# Nanobody replacements against a Flavobacteriaceae 8-oxo-dGTP diphosphatase

Target, 8-oxo-dGTP diphosphatase: MINVVCGIIYKGDRIFIARRKAGKSMAGKWEFPGGKVERGESEEMALKRELLEELGMLVTVKNKLGSNVHAYKDFKINLVAYKCDFVNASFKLTDHDRFEWVTPKELLNYDLTAADIPLVELFV

Starting nanobody, numbered sequentially along the chain: QVQLQESGGGSVQAGGSLRLSCVASGSGGTVLSVDWYRQAPGKQRELVAGITNSGDTSYGDFVKGRFTISRDNAKNTVYLQMDSLKPEDTAVYYCAAVFLFPGEPLKRYWGHGTQVTVSS

Computed backbone of the complex, before any changes:
Amino acid sequence: MINVVCGIIYKGDRIFIARRKAGKSMAGKWEFPGGKVERGESEEMALKRELLEELGMLVTVKNKLGSNVHAYKDFKINLVAYKCDFVNASFKLTDHDRFEWVTPKELLNYDLTAADIPLVELFV
Amino acid sequence: QVQLQESGGGSVQAGGSLRLSCVASGSGGTVLSVDWYRQAPGKQRELVAGITNSGDTSYGDFVKGRFTISRDNAKNTVYLQMDSLKPEDTAVYYCAAVFLFPGEPLKRYWGHGTQVTVSS
Repeated sequence: MINVVCGIIYKGDRIFIARRKAGKSMAGKWEFPGGKVERGESEEMALKRELLEELGMLVTVKNKLGSNVHAYKDFKINLVAYKCDFVNASFKLTDHDRFEWVTPKELLNYDLTAADIPLVELFV
Repeated sequence: QVQLQESGGGSVQAGGSLRLSCVASGSGGTVLSVDWYRQAPGKQRELVAGITNSGDTSYGDFVKGRFTISRDNAKNTVYLQMDSLKPEDTAVYYCAAVFLFPGEPLKRYWGHGTQVTVSS
């Protein structure tokens, strides 16, 4: 089972989501950004590292909101969500081709990845 | 160029206090945040505390109110006040800062670390 973190990133009353770019698995799906927890780092450290690497984004990591175990065909992930506050970003995207700041109500209009859908219950 | 200088580490008895300092400088850049991380032998590096240029703070769960991060803008210095220290707090403490340089992607810069040792 793979440990993965993601950020529920607030700017005011809006939450950040990003669309996976072509050539990636689940291309065109929207997600709460994050990535794998690597050896030698905590979940919070991994999240801050991944957001900076993937989006050029600086956040303050707040509290853990919860987790969801999601099964893919050949493996499972433990997806852990953290509440984050947005600080600044260069928005240098590497794995995504679009992003939006959306209200919780607007999330229902976006095609989120299957792993991320259960996370919405943790903060709506 | 960016320079981060930690100070204030040392040895203390359990229950004691230390104050760590981090001076962050970079010509032409603005400090957006300063975080403290720690790493004990055989353990993963973990976030201890962070403070942004707007004063927003965060703390690792293990802190449980024992540590306080603060900033003195006049001195470009971030402090970590560590109270009620336990032997489990023994680690190398690293200052890390994110700078905004006009026209450049955000990057995290690391200090060299300062040793904190807490004796029973």

Every structure and effect described here comes from computational prediction, not from measurement.

## Step 1: L106F/R108Y

L106F/R108Y, both in CDR3, is predicted to weaken binding severely. Binder L106 originally rests against target N88 and A89, while R108 lies along target helix residues K48 and L52. The variant has no reliable pose. Two aromatic rings may crowd this surface, but their effects can't be separated.

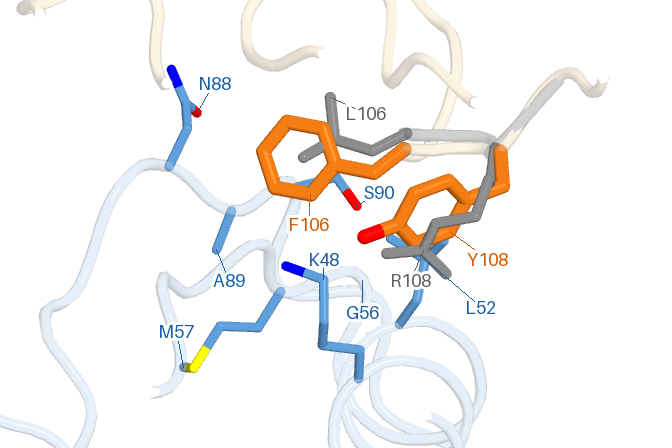
L106F/R108Y overlaid on the earlier pose near target K48, L52, N88 and A89, with old side chains gray, new ones orange and target residues blue. The close-ups each come from a single predicted structure, whose polar contacts are dashed; the description keeps to bonds found in a majority of the models.

## Step 2: S58N/L100K

S58N/L100K is predicted to improve binding and becomes the working design. In CDR2, serine only grazes target T60 and V61, whereas asparagine packs against T60. In CDR3, lysine turns a marginal contact with target N88 into a hydrogen bond. Either gain could matter, and they come despite binder S33 losing its contact with target L58 and binder T57 its backbone hydrogen bond to target K62.

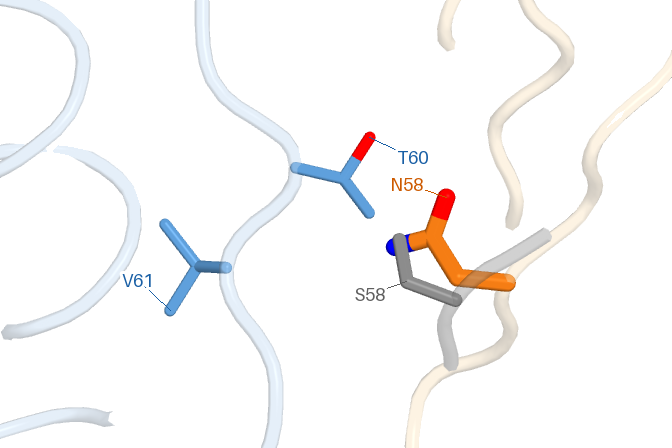
S58N beside target T60 and V61.

## Step 3: V34T

V34T in CDR1 is predicted to be harmless, with no real gain, so valine stays. Neither side chain makes a lasting target contact, and their similar shapes may explain the tolerance. Binder K100 loses its hydrogen bond to target N88, which hints that this bond is dispensable.

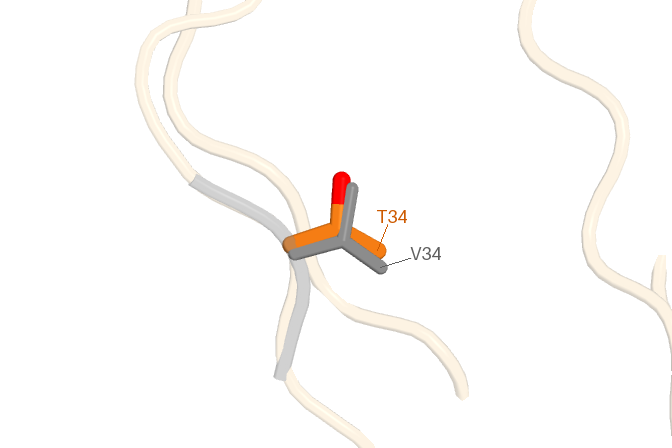
V34T, with no target residue close enough to draw.

## Step 4: N58L

N58L is predicted to be very harmful. Binder N58 sits against target T60, and with leucine there is no dependable pose. Leucine is similar in size but cannot hydrogen bond through its side chain, so this strand edge probably prefers a polar partner.

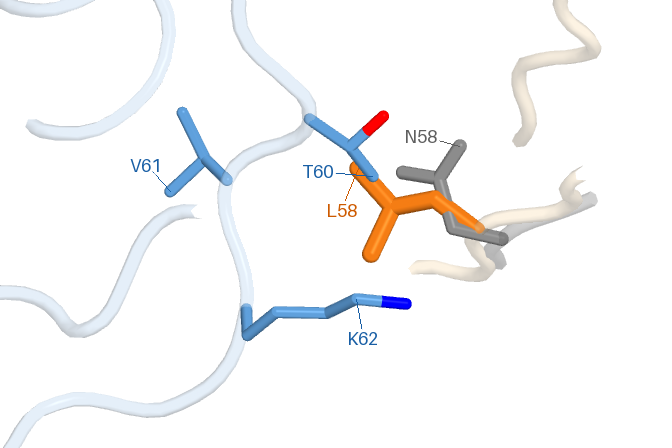
N58L near target T60, V61 and K62.

## Step 5: L32G

L32G is predicted to impair binding sharply. This CDR1 leucine covers target L58 and N88, and the glycine variant finds no convincing placement. Removing the side chain likely empties a hydrophobic contact and may also loosen the loop.

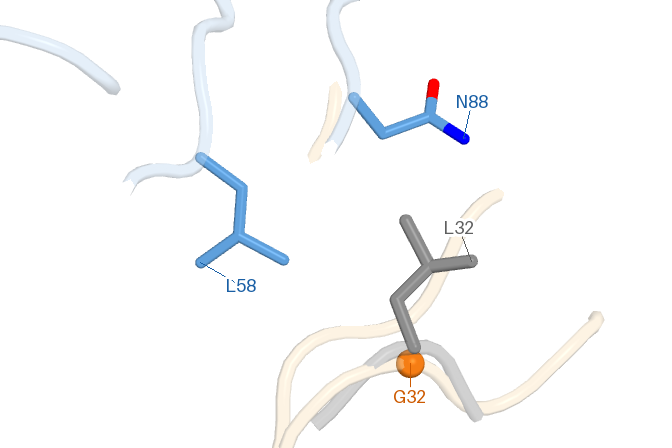
L32G overlaid on the earlier pose, by target L58 and N88.

## Step 6: L106W

With L106W, binding is predicted to weaken greatly. Binder L106 nestles among target G56, N88 and A89, and its backbone hydrogen bonds to target S90. Tryptophan gives no trustworthy pose, plausibly because its large, rigid rings don't fit there.

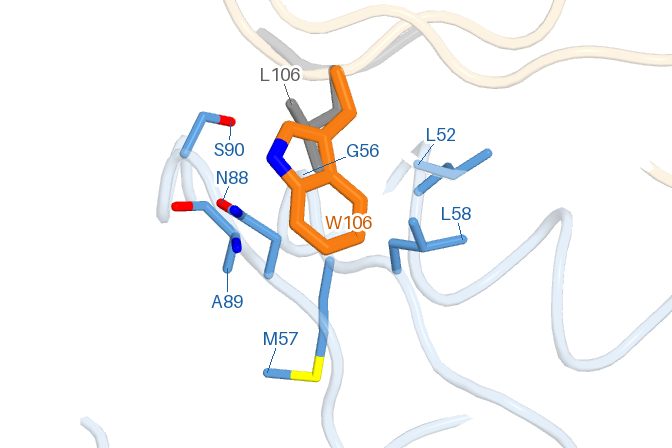
L106W overlaid on the earlier pose, among target G56, N88, A89 and S90.

## Step 7: K100L/L106H

K100L/L106H is predicted to be strongly harmful, and the pose becomes uncertain. Returning binder position 100 to leucine removes the side chain that bonds to target N88, while histidine puts a polar ring in L106's snug site. The starting design docks with L100, so I suspect histidine more, though it isn't tested alone.

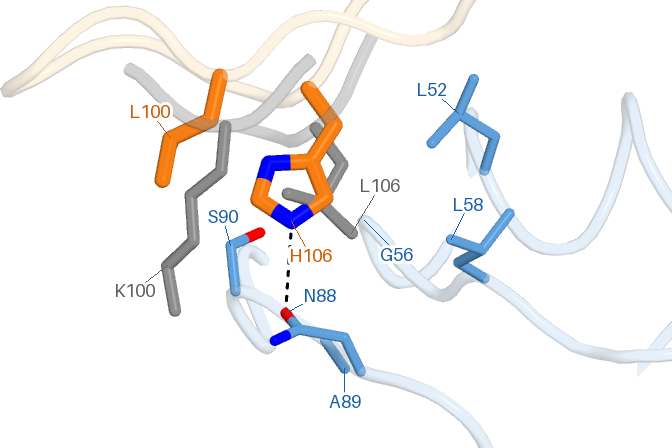
K100L/L106H near target G56, N88, A89 and S90.

## Step 8: D35N/E104N

D35N/E104N is predicted to impair binding heavily, leaving no credible pose. Binder D35 in CDR1 forms a salt bridge with target K48, whereas E104 in CDR3 only brushes target S90. Asparagine keeps aspartate's shape without its charge, making the lost bridge the likelier cause, although both positions change.

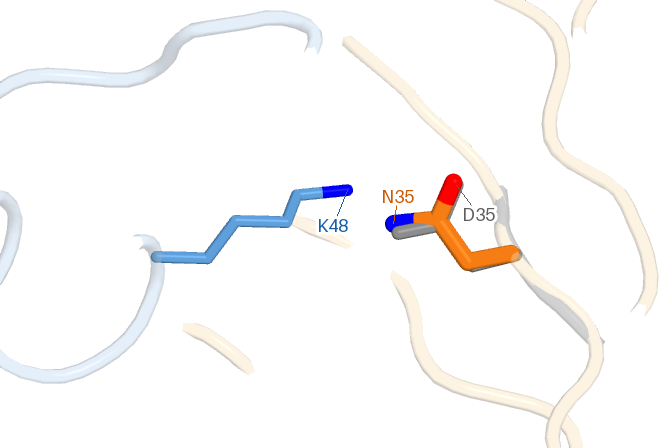
D35N overlaid on the earlier pose, next to target K48.

## Step 9: T57I/L106F

T57I/L106F is predicted to weaken binding drastically. Binder T57 in CDR2 has just a glancing contact with target K62, while L106 is closely held by target G56, N88 and A89. With no reliable pose, a ring at 106 is again suspect, but isoleucine could contribute.

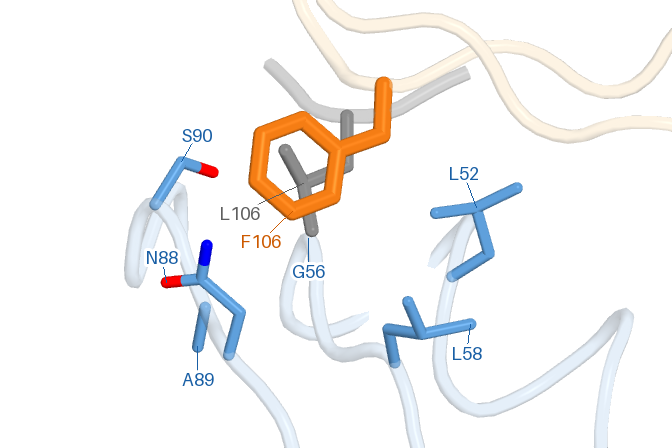
L106F near target G56, N88, A89 and S90.

## Step 10: R108M

R108M is predicted to strengthen binding and joins the working design. Arginine packs against target K48 and L52 but brings its positive charge close to the lysine's. Methionine keeps both contacts with a flexible, neutral chain, so relief of repulsion is a reasonable explanation. Elsewhere, binder D56 regains a salt bridge to target K62, along with an unfavorable approach to target D85.

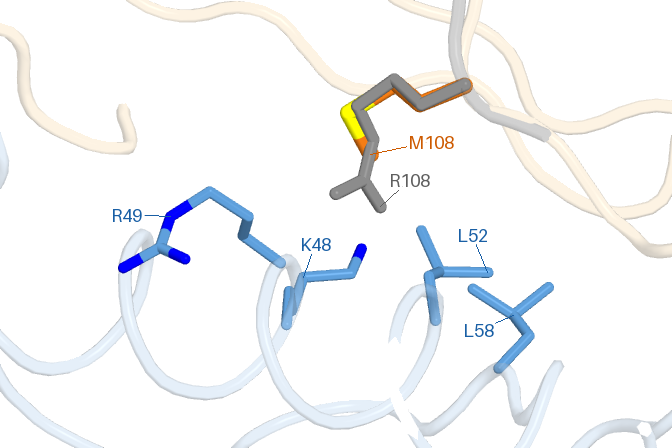
R108M beside target K48, R49, L52 and L58.

## Step 11: L106F

On its own, L106F is predicted to be very harmful. Phenylalanine still meets target N88 and A89, but trades target G56 for L52. Binder L32 also loses target N88, and binder D56 moves away from target K62 and D85. The ring seems to shift the wider interface, and it could be enough to explain steps 1 and 9.

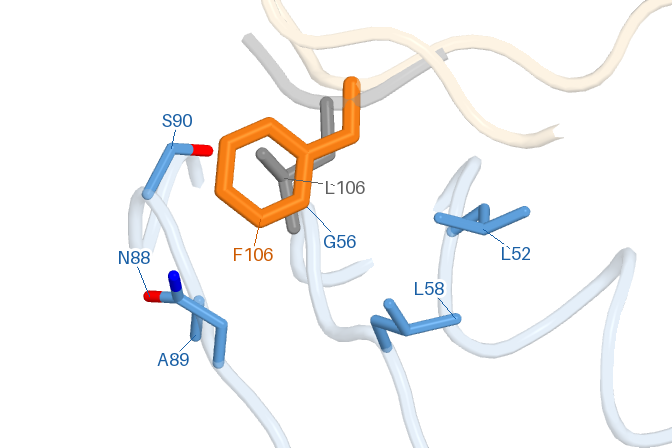
L106F among target L52, G56, N88 and A89.

## Step 12: K100S/M108D

K100S/M108D is predicted to impair binding severely, with no settled pose. Binder K100 now only skims target N88 and A89, while M108 lies on target K48 and L52. Aspartate might seem a good match for K48, but it is short and charged, a poor cover for L52. The serine's share of the loss is unknown.

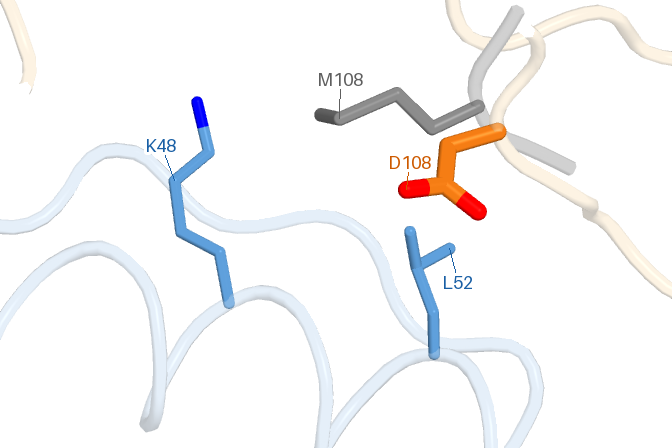
M108D near target K48 and L52.

## Step 13: E104G/P105R

E104G/P105R in CDR3 is predicted to be helpful, and both replacements are carried forward. Glycine, like glutamate, hardly meets target S90, and arginine gives up proline's contact with target K92 without finding a steady partner. These contacts don't explain the gain.

Added flexibility may let the loop resettle: binder K100 now packs against target N88, and L106 exchanges target G56 for L52. Binder D56 loses its contacts with target K62 and D85.

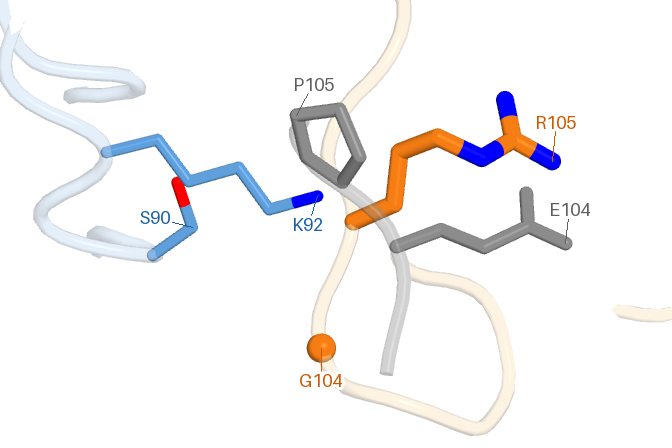
E104G/P105R near target S90 and K92.

## Step 14: T52S

T52S in CDR2 is predicted to leave binding essentially unchanged, so threonine remains. It lightly touches target T60 and V87, while the smaller serine settles against V87. Binder D56 recovers its salt bridge to target K62 without net benefit, perhaps because it also approaches negatively charged target D85.

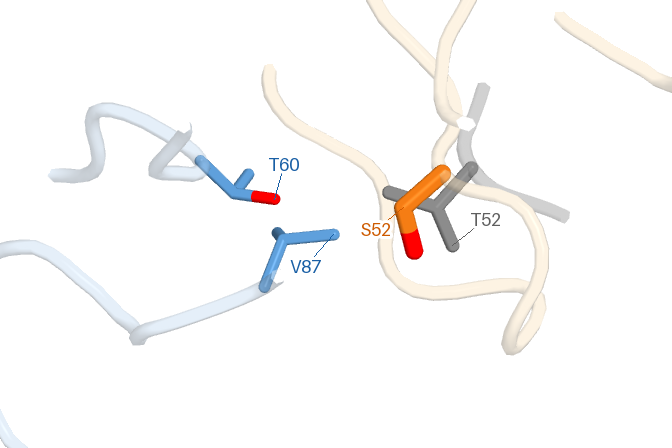
T52S beside target T60 and V87.

## Step 15: D35S/N58Q

For D35S/N58Q, binding is predicted to weaken sharply, and no pose is convincing. Serine cannot reproduce binder D35's salt bridge to target K48. Binder N58 by now packs against target T60 and hydrogen bonds to the target V61 backbone, a geometry the longer glutamine may miss. Either replacement could be responsible.

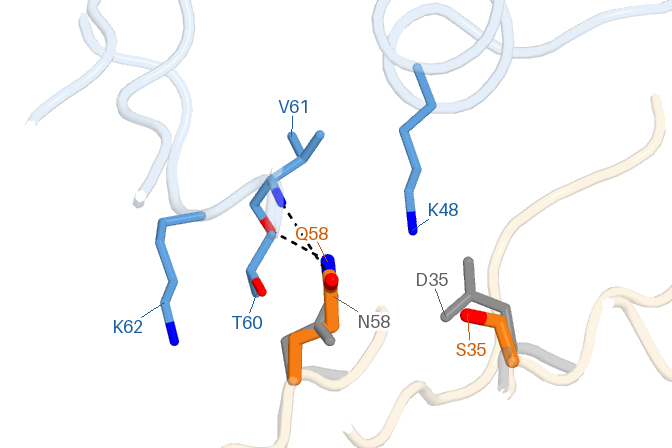
D35S/N58Q near target K48, T60, V61 and K62.

## Step 16: D35Y/T52A

D35Y/T52A is predicted to be highly harmful and yields no dependable pose. Tyrosine puts a bulky, neutral ring where aspartate pairs with target K48, and alanine shortens a side chain only loosely touching target T60 and V87. Since binder position 52 tolerates serine, D35Y is the stronger suspect.

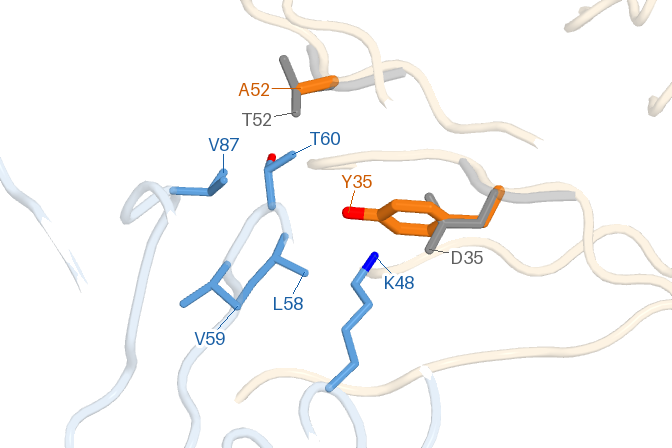
D35Y/T52A overlaid on the earlier pose, near target K48, T60 and V87.

## Step 17: L32F/K100R

L32F/K100R is predicted to impair binding greatly. Binder L32 contacts target L58 and N88, and K100 both packs against and hydrogen bonds to N88. Enlarging both may overcrowd that spot, but the variant has no reliable pose to confirm this.

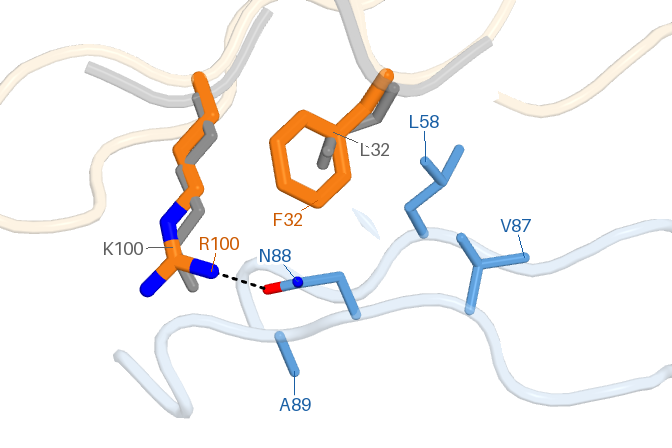
L32F/K100R around target L58, V87, N88 and A89.

## The final design

The best design is the one from step 13, carrying S58N/L100K/E104G/P105R/R108M: QVQLQESGGGSVQAGGSLRLSCVASGSGGTVLSVDWYRQAPGKQRELVAGITNSGDTNYGDFVKGRFTISRDNAKNTVYLQMDSLKPEDTAVYYCAAVFKFPGGRLKMYWGHGTQVTVSS

It is predicted to bind much more strongly than the starting nanobody, with moderate confidence in the modelled interface.

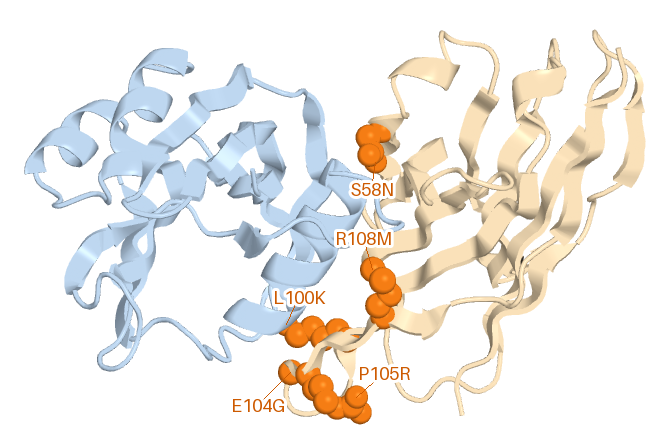
The final complex, with the target pale blue, the binder pale orange and the changed side chains as orange spheres.

## What this target wants

The predictions favor aliphatic side chains over the patch formed by target L52, L58, N88 and A89, supplied by binder L32, V98 and L106. Leucine is preferred at both 32 and 106: glycine at 32, and phenylalanine or tryptophan at 106, are each very harmful alone in the models.

Along the target helix, they favor negatively charged binder D35 opposite K48, though D35 is only ever replaced alongside another residue. Binder position 108 does better with neutral methionine against target L52 than with arginine near K48.

At target T60 and V61, small, polar binder N58 is favored, and leucine is best avoided. Binder K100 suits target N88, and G104/R105 helps in the models, but the evidence for each comes from paired replacements. Binder positions 34 and 52 tolerate the conservative changes tried.

The framework also carries part of the modelled interface: binder Y37, R45 and W110 pack against target M45, while binder Q44 and the R45 backbone engage the target G40–S42 loop. These positions are never varied, so their side-chain preferences remain untested.